The target was a YbjN domain-containing protein from Corynebacterium.

Target sequence: MATETPETTETFTPLSFERATKAFDELGWQYDANEKTQTLQTGFSGIGMQVKFLAPNVIVATTVAVDAVKADRFEKLMAWARDYNLNNAYPSVSAFQDKENDLAALGVAYTMPGYWDYTEEQFRAHLTSAIDGVVNTCLAFLETFAPDVHQQVTQAQQQA

Starting minibinder: MTLDEKVKKIAFKYGIFFVPSGPEFSEKSRKFAIAIFRFMFINFDLSDEDREEIYYLIEELKNQ

A model of the two together, with the target as the first chain:
């Protein structure tokens, strides 16, 4: 909305939760919405993730927990995450652990910056790229740390 | 809905994509699911309805 009078017919509007739900509806993508938290729960290619509006940004994110990766794997997970961030432009990955509960997991997130307005085509293209990046990162993590889960997820995608 | 599907659904509501091995929970996977739920009790602002459901799921997981 901040543009003064673009010469083109394109309309630029701020990011919002409504834009995310509308894009999902128009693309025929299934999701569960929580208006209170401004969050969509969804899944692509066997990978569950959320799309969240945290003003002014849209964030595509998931935390992946698998029983092959416990607290004692945390140092390896941190090293993997550091290397991933150094070699990939997006999404961002982070490792966490909870020693008390013998838990470690990978956080995967991409933030679409809302410091400027987007056309509808720009929003859809960026959202699609964000989702694809999160999916590919989760699959890379699973291939490395839980290859049986990776096989399970990719085989489910292949069924007719 | 299976126990596995219930566990996955409520963890996912809070952004945790939990993927156990195979179509049914092993003992190892049940222990991990309980660990995730205990972590959620401590670290997330759970609704009262979700706290109650997680409580029952933990008990069901223990009784497998």
């Amino acid at each position: 909305m901040a543009t003064e009078t673009p010469e083109t017919t394109e309309t630029f509007t701020p990011l919002s939760f409504e834009r995310a739900t509308k894009a999902f509806d128009e693309l025929g993508w299934q999701y569960d919405a929580n208006e209170k938290t401004q969050t969509l729960q969804t899944g692509f290619s066997g990978i569950g993730m959320q799309v969240k509006f945290l003003a002014p940004n849209v964030i595509v994110a998931t935390t992946v927990a698998v029983d092959a990766v416990k607290a004692d794997r945390f140092e390896k997970l941190m090293a993997w995450a550091r290397d991933y961030n150094l070699n990939n432009a997006y999404p961002s990955v982070s490792a966490f652990q909870d020693k008390e509960n013998d838990l470690a997991a990978l956080g995967v997130a991409y933030t679409m910056p809302g410091y400027w307005d987007y056309t509808e085509e720009q929003f859809r293209a960026h959202l699609t790229s964000a989702i694809d990046g999160v999916v590919n990162t989760c699959l890379a993590f699973l291939e490395t740390f839980a290859p049986d889960v990776h096989q399970q997820v990719t085989q489910a995608q292949q069924q007719a | 809905m299976t126990l596995d599907e219930k566990v996955k659904k409520i963890a996912f509501k809070y952004g945790i994509f939990f993927v156990p091995s195979g179509p049914e929970f092993s003992e190892k996977s049940r222990k991990f699911a309980i660990a995730i739920f205990r972590f959620m009790f401590i670290n997330f602002d759970l609704s009262d309805e979700d706290r109650e459901e997680i409580y029952y799921l933990i008990e069901e997981l223990k009784n497998q």

Every structure and binding effect described here came from computational prediction, and none was measured in a laboratory.

## Mutant 1

Incorporating p.Phe17Tyr/p.Ser21Thr into the binder reduced predicted affinity. Phe17, on the binder's strand, had rested against target Ile47, Gly48 and Val64, with backbone hydrogen bonds to Thr63 and Ala65. Binder Ser21 was a peripheral loop residue. The mutant could not be placed reliably, so I couldn't tell which swap mattered, and the starting design remained the parent sequence.

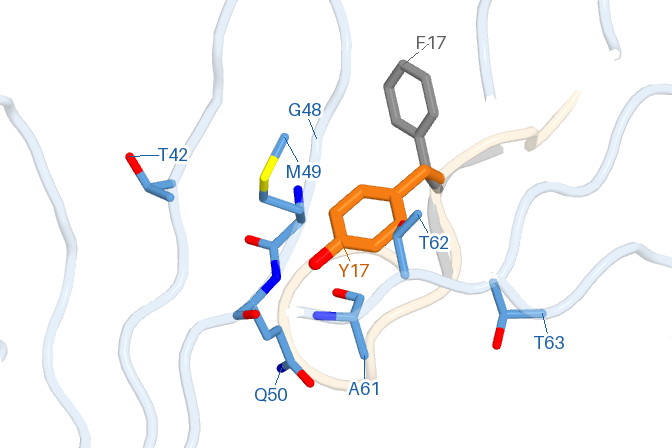
Here p.Phe17Tyr is overlaid on the parent pose near target Gly48, Met49 and Thr63, with the old side chain gray, the new one orange and target residues blue. In every panel, a dashed line is a polar contact in that particular model; a bond that most other predictions lack is treated as absent in the text.

## Mutant 2

Honestly, the p.Ala11Met/p.Phe17Tyr/p.Pro23Gly mutant looked like a step backward in the prediction. Neither Ala11 in the binder's first helix nor Pro23 in its loop had held a steady target contact. With the new binding position uncertain, the contacts offered no explanation.

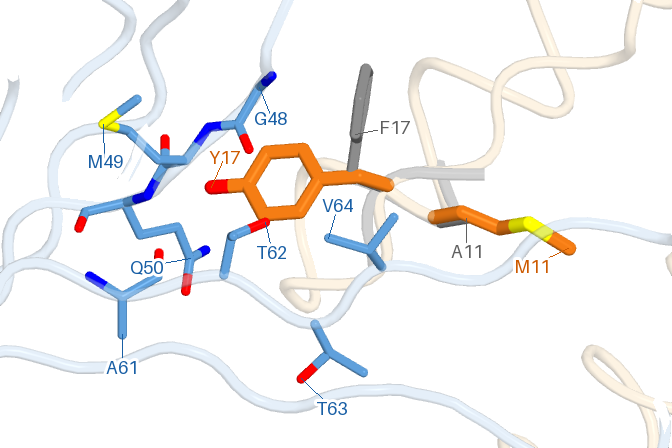
The p.Phe17Tyr and p.Ala11Met swaps are overlaid on the parent pose near target Gly48, Met49 and Thr63.

## Mutant 3

The p.Tyr14Asp/p.Ile16Met/p.Asn43His variant was a weaker predicted binder than the parent sequence. All three original residues had only grazed the target: Tyr14 at its Gln50, Ile16 at its Thr63 and Ala65, and Asn43 at its Asp98. Such light contacts didn't account for the mutant's failure to settle into place.

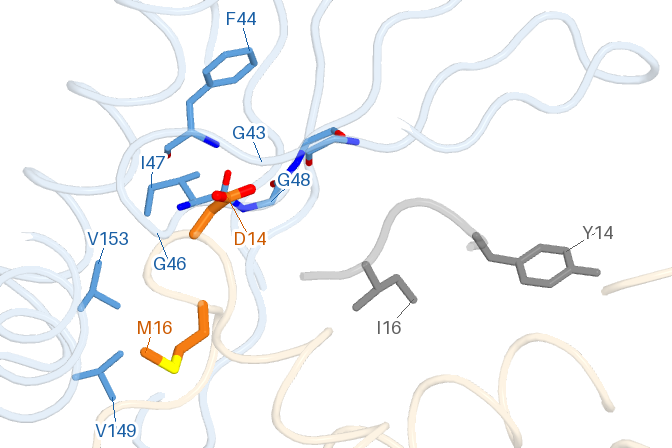
The p.Ile16Met and p.Tyr14Asp swaps are overlaid on the parent pose near target Thr42, Phe44 and Ile47.

## Mutant 4

Next, p.Phe12Val/p.Tyr14Ile/p.Pro20Thr was worth a look, because it impaired modelled binding. Binder Phe12 had lain across target Gln41, Thr42, Gly48 and Met49, while Tyr14 and Pro20 were marginal. No dependable arrangement emerged. Valine may have been too short to cover that patch, though it wasn't tested alone.

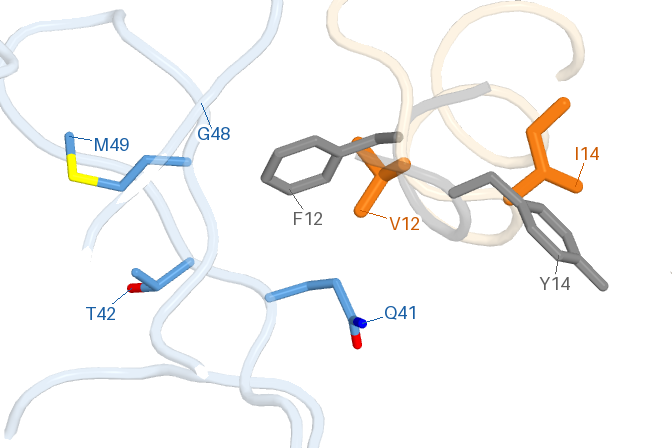
The p.Phe12Val and p.Tyr14Ile swaps are overlaid on the parent pose near target Gln41, Thr42, Gly48 and Met49.

## Mutant 5

The p.Phe17Asp/p.Phe18Trp/p.Ile36Phe swaps rendered the binder less potent in the prediction, and its placement was unclear. Binder Phe18 and Ile36 had only brushed the target, and both grew bulkier. My main suspect was Asp17, since a small, charged side chain would poorly replace a ring beside target Ile47 and Val64.

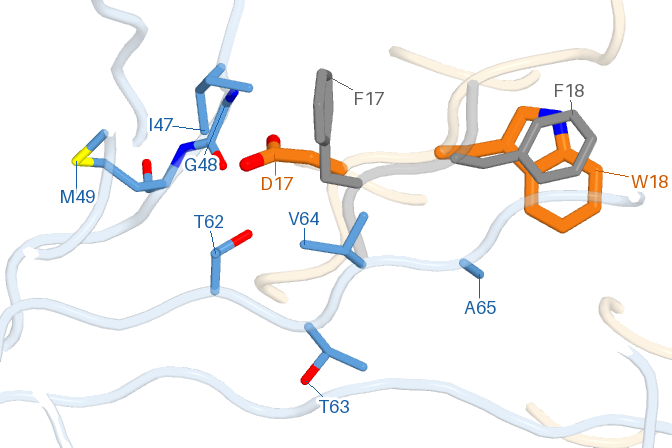
The p.Phe17Asp and p.Phe18Trp swaps are overlaid on the parent pose near target Ile47, Val64 and Ala65.

## Mutant 6

Incorporating p.Ile16Gly/p.Gly22Met lowered computed affinity. Binder Ile16 had skimmed target Thr63 and Ala65, and binder Gly22 had skimmed target Gln152. The mutant found no convincing position. Glycine tends to destabilize strands, so it may have loosened the segment that paired with the target's backbone.

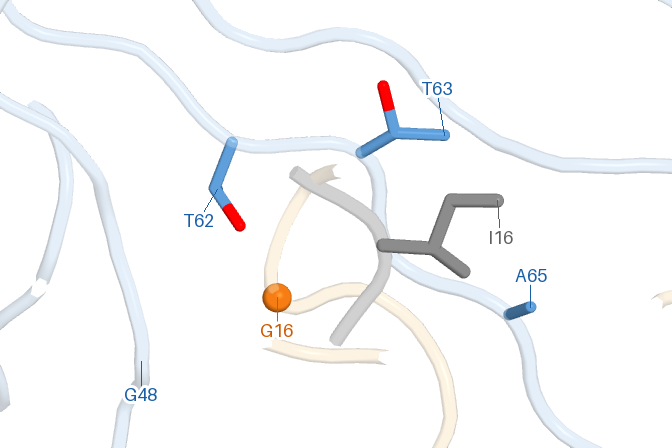
The p.Ile16Gly swap is overlaid on the parent pose near target Thr63 and Ala65.

## Mutant 7

Frankly, the p.Phe17Tyr/p.Val19Ile/p.Pro23Gly mutant looked like a large predicted improvement, and it became the parent sequence. Tyr17 kept its strand pairing and its contact with target Ile47 and Gly48. It left target Val64 but gained a hydrogen bond to the backbone of Gly46. Ile19, like valine before it, paired with target Ala65 and sat against Val66 and Val149. The backbone of binder Gly23 now bonded to target Gln152.

Remember that mutant 2 also carried Tyr17 and Gly23, so those two did not guarantee a gain. The slightly larger Ile19 may have filled its nonpolar site better, Met11 may have hurt the earlier mutant, or both.

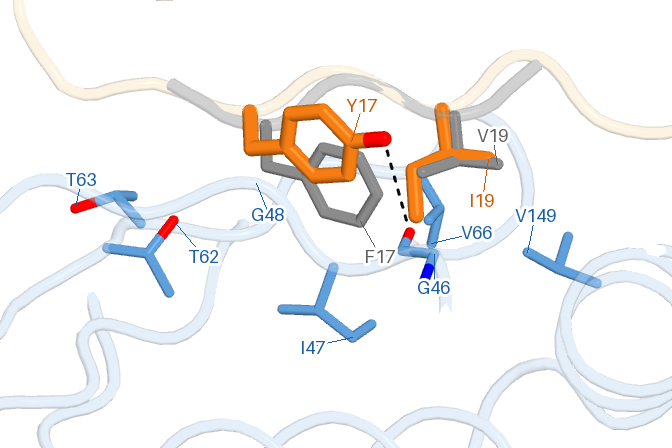
The p.Phe17Tyr and p.Val19Ile swaps are shown with target Gly46, Ile47, Val66 and Val149.

## Mutant 8

The p.Lys13Arg/p.Pro20Thr variant was predicted to bind more weakly than the parent sequence. Binder positions 13 and 20 kept their backbone hydrogen bonds to target Gln50 and Gln152, respectively. Binder Ile19 even added a backbone bond to target Asp67 and a contact with Leu142. The contacts didn't explain this loss, and the parent sequence stayed.

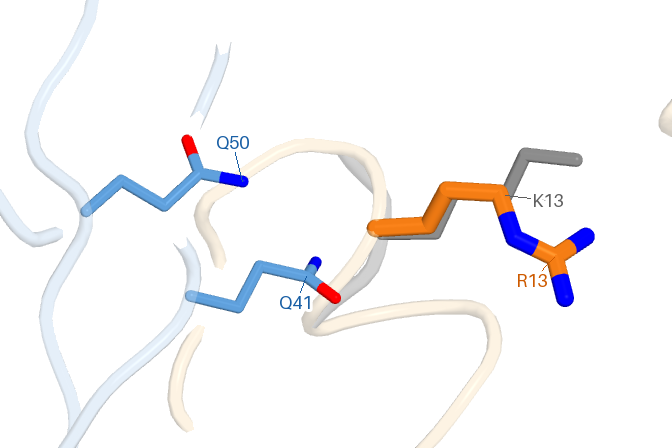
The p.Lys13Arg swap is shown with target Gln41 and Gln50.

## Mutant 9

The p.Phe12Met/p.Ile19Glu/p.Phe39Lys combination deserved a look, because it severely impaired predicted binding, leaving no trustworthy placement. Three hydrophobic contacts changed together: Phe12 against target Gln41, Gly48 and Met49, Ile19 against target Val66 and Val149, and Phe39 against target Phe96, Asp98 and Leu103. Putting charges into the last two sites was probably costly, since buried charges give up their surrounding water.

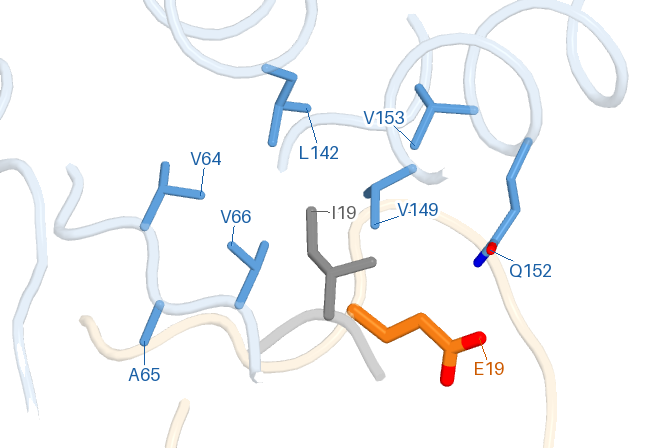
The p.Ile19Glu swap is overlaid on the parent pose near target Val66, Leu142 and Val149.

## Mutant 10

Relative to the parent sequence, p.Tyr17Phe/p.Ser21Gly/p.Phe39Leu made the binder far less potent in the model. The swaps removed the Tyr17 hydroxyl that reached target Gly46, the Ser21 hydroxyl that bonded to target Asp67, and the ring beside target Leu103. Any of these could have contributed, and the new contacts were too uncertain to read.

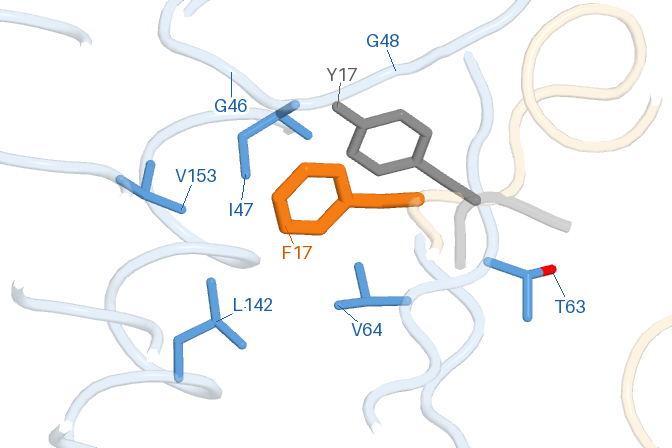
The p.Tyr17Phe swap is shown with target Gly46, Ile47 and Gly48.

## Mutant 11

Incorporating p.Lys28Val/p.Phe32Leu sharply reduced predicted affinity. Both positions lay in the binder's second helix. Lys28 had leaned on target Asp67, while Phe32 had nestled among target Ala65, Val66, Asp67, Lys70 and Leu103. The mutant lacked a clear binding mode, perhaps because leucine couldn't fill the space of a flat ring.

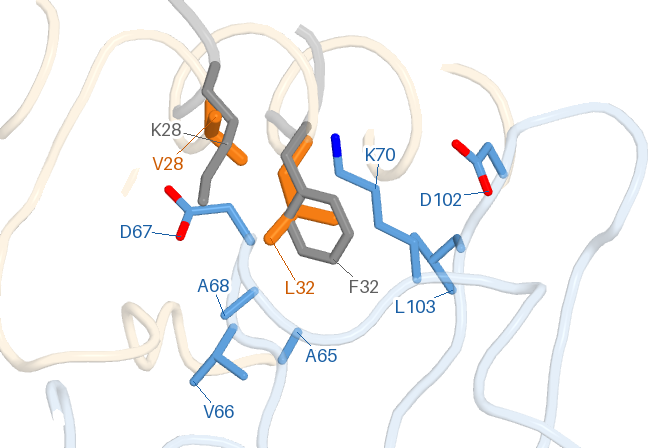
The p.Phe32Leu and p.Lys28Val swaps are overlaid on the parent pose near target Val66, Asp67, Lys70 and Leu103.

## Mutant 12

Honestly, the p.Lys28Arg/p.Phe32Leu/p.Ala35Pro mutant looked like a big step backward in the prediction, again with an unresolved position. Arginine preserved the charge at binder position 28, but the ring at 32 was still missing. Proline also replaced the alanine touching target Asn101 and may have bent the binder's helix, so Leu32 couldn't take all the blame.

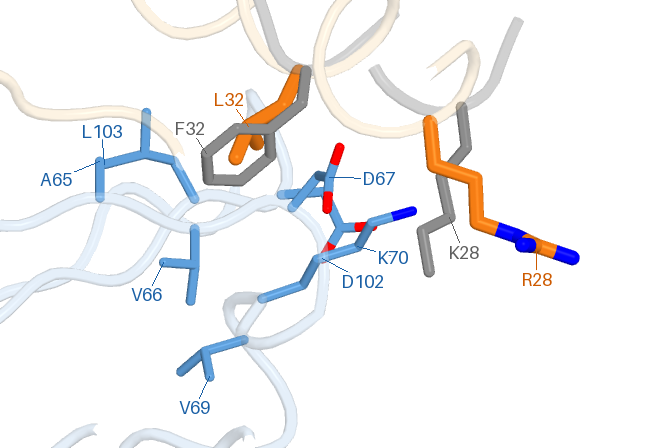
The p.Phe32Leu and p.Lys28Arg swaps are overlaid on the parent pose near target Asp67, Lys70 and Leu103.

## Mutant 13

The p.Pro20Arg/p.Ser21Gln variant was a much weaker predicted binder than the parent sequence. In the binder's loop, Pro20 had made a backbone bond to target Gln152, and Ser21 had held target Asp67 through both backbone and side chain. Longer, more flexible residues may have disturbed that geometry, though no reliable structure confirmed it.

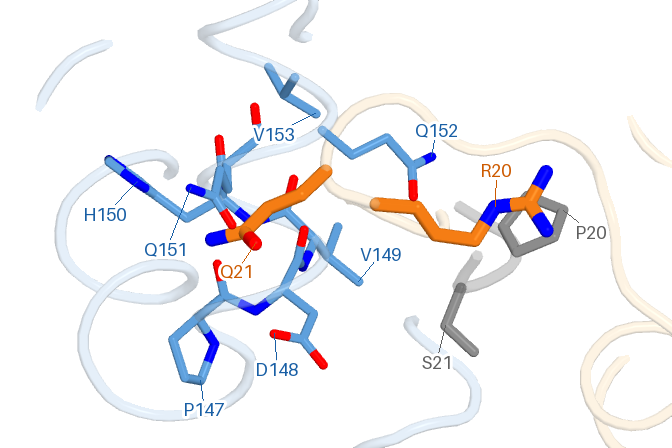
The p.Ser21Gln and p.Pro20Arg swaps are overlaid on the parent pose near target Asp148, Val149 and Gln152.

## Mutant 14

Then p.Ile16Tyr/p.Phe32Val merited a look, because it greatly weakened computed binding and left the placement in doubt. Binder Ile16 had made only glancing contact, whereas Phe32 had filled the site between target Val66 and Leu103. Valine is small and a poor helix former, and its result fitted the suspicion that position 32 needed a ring.

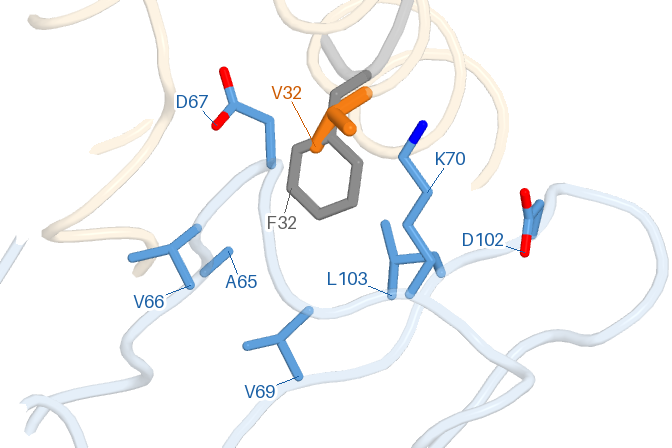
The p.Phe32Val swap is overlaid on the parent pose near target Val66, Lys70 and Leu103.

## Mutant 15

The p.Lys13Glu/p.Ile16Ser/p.Ser21Trp swaps left the binder far less potent in the prediction, without a credible binding position. Binder Lys13 had bonded to target Gln50 through its backbone, which glutamate could in principle also do. Serine may have weakened the binder's strand, and bulky Trp21 was unlikely to reproduce Ser21's hold on target Asp67.

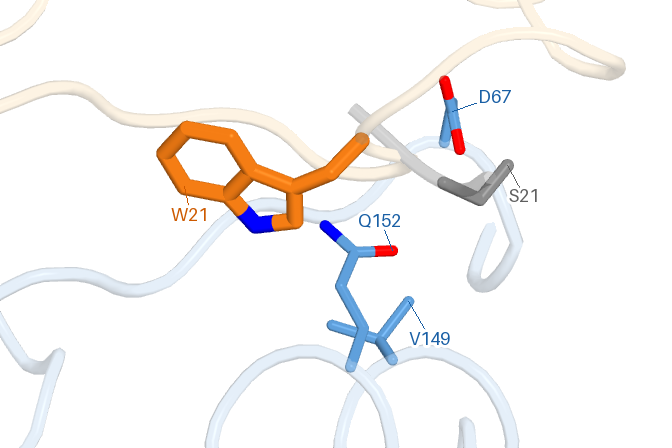
The p.Ser21Trp swap is overlaid on the parent pose near target Asp67, Val149 and Gln152.

## Mutant 16

Incorporating p.Ile10Leu/p.Lys28Glu boosted predicted affinity, and this became the parent sequence. Binder position 10 had no steady target contact before or after. Position 28 switched partners: lysine had lain against target Asp67, whereas glutamate formed a salt bridge with target Lys70. Binder Ile16, Tyr17 and Phe18 also gained contacts with target Thr63, Gly46 and Asp67, respectively. The charge pairing was a plausible cause, although Leu10 might have helped indirectly.

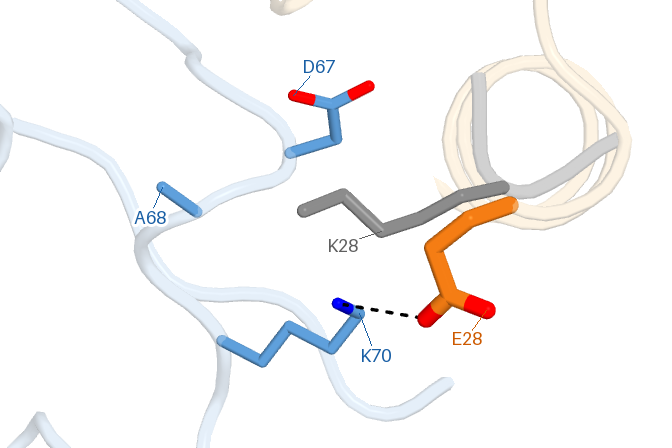
The p.Lys28Glu swap is shown with target Asp67, Ala68 and Lys70.

## Mutant 17

Frankly, the p.Tyr17Arg/p.Gly23Leu/p.Ala35Met mutant looked like a major predicted setback. Arginine replaced the ring lying along target Gly46, Ile47 and Gly48. Leucine replaced a loop glycine that now only brushed target Gln152, and methionine replaced a small residue against target Asn101 and Leu103. The mutant couldn't be positioned with confidence, and either the new charge or crowding might have been responsible.

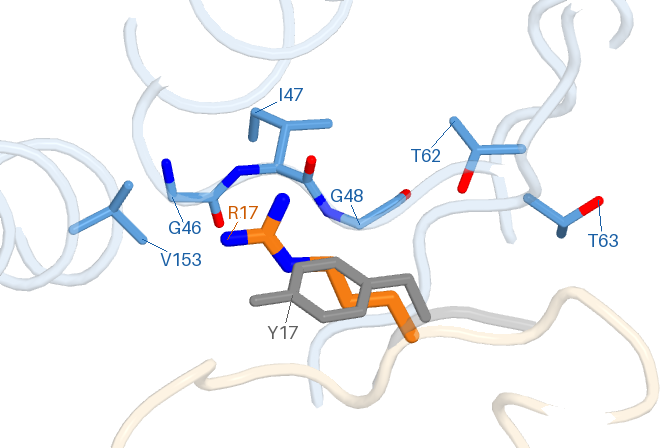
The p.Tyr17Arg swap is overlaid on the parent pose near target Gly46, Ile47 and Gly48.

## Mutant 18

The p.Phe32Tyr/p.Arg38Lys/p.Ile42Lys variant was a stronger predicted binder than the parent sequence, and it was carried forward. Tyr32 stayed against target Val66, Asp67 and Leu103, traded Ala65 and Lys70 for Val69, and added hydrogen bonds to the backbones of Val66, Val69 and Ala104. Lys38 touched target Asn101 as arginine had. Where Ile42 had made only slight contact, Lys42 formed salt bridges with target Asp98 and Glu100.

Binder Ile16 lost its contact with target Thr63, and binder Ala35 and Ile36 lost theirs with target Leu103. The new polar interactions presumably outweighed those losses, but I couldn't divide the credit among the swaps.

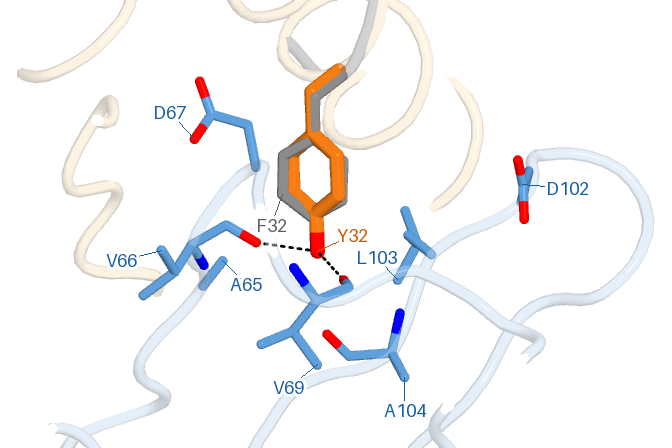
The p.Phe32Tyr swap is shown with target Val66, Val69, Leu103 and Ala104.

## What the predictions favored

The best design overall was mutant 18, which combined the swaps of mutants 7, 16 and 18. It was predicted to bind far better than the starting design, with a confidently modelled interface.

Final sequence: MTLDEKVKKLAFKYGIYFIPSGGEFSEESRKYAIAIFKFMFKNFDLSDEDREEIYYLIEELKNQ

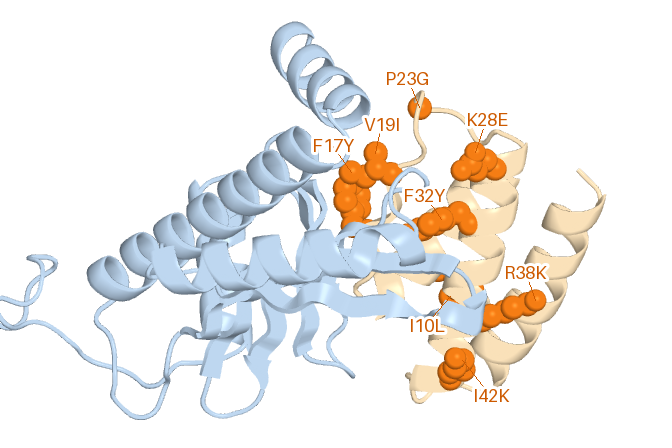
The whole final complex is shown with the target pale blue, the binder pale orange and side chains that differ from the start as orange spheres.

So what did this target want? The predictions favored a binder backbone that paired with target Thr63 and Ala65 through positions 15, 17 and 19. They favored Tyr17 reaching the backbone of target Gly46, and a branched hydrophobic residue at 19 against target Val149. Binder Phe12 covered target Gln41, Gly48 and Met49. Small polar Ser21 and Ser29 bonded to target Asp67, while binder Gly22 and Gly23 offered their backbones to target Gln152.

On the binder's second helix, they favored rings at 32 and 39 beside target Leu103, with tyrosine at 32 also bonding to the target's backbone. Small Ala35 sat against target Asn101, and positive Lys42 faced target Asp98 and Glu100. Glu28 arrived with a predicted gain, but its salt bridge was not among the final contacts, so I trusted that lesson less.

The predictions disfavored mutants with charges at binder positions 17, 19 or 39, smaller aliphatic residues at 12, 32 or 39, replacements for Ser21, or glycine in the strand and proline in the second helix. Because every mutant combined swaps, these were patterns to guide a design, and no single swap's effect was established.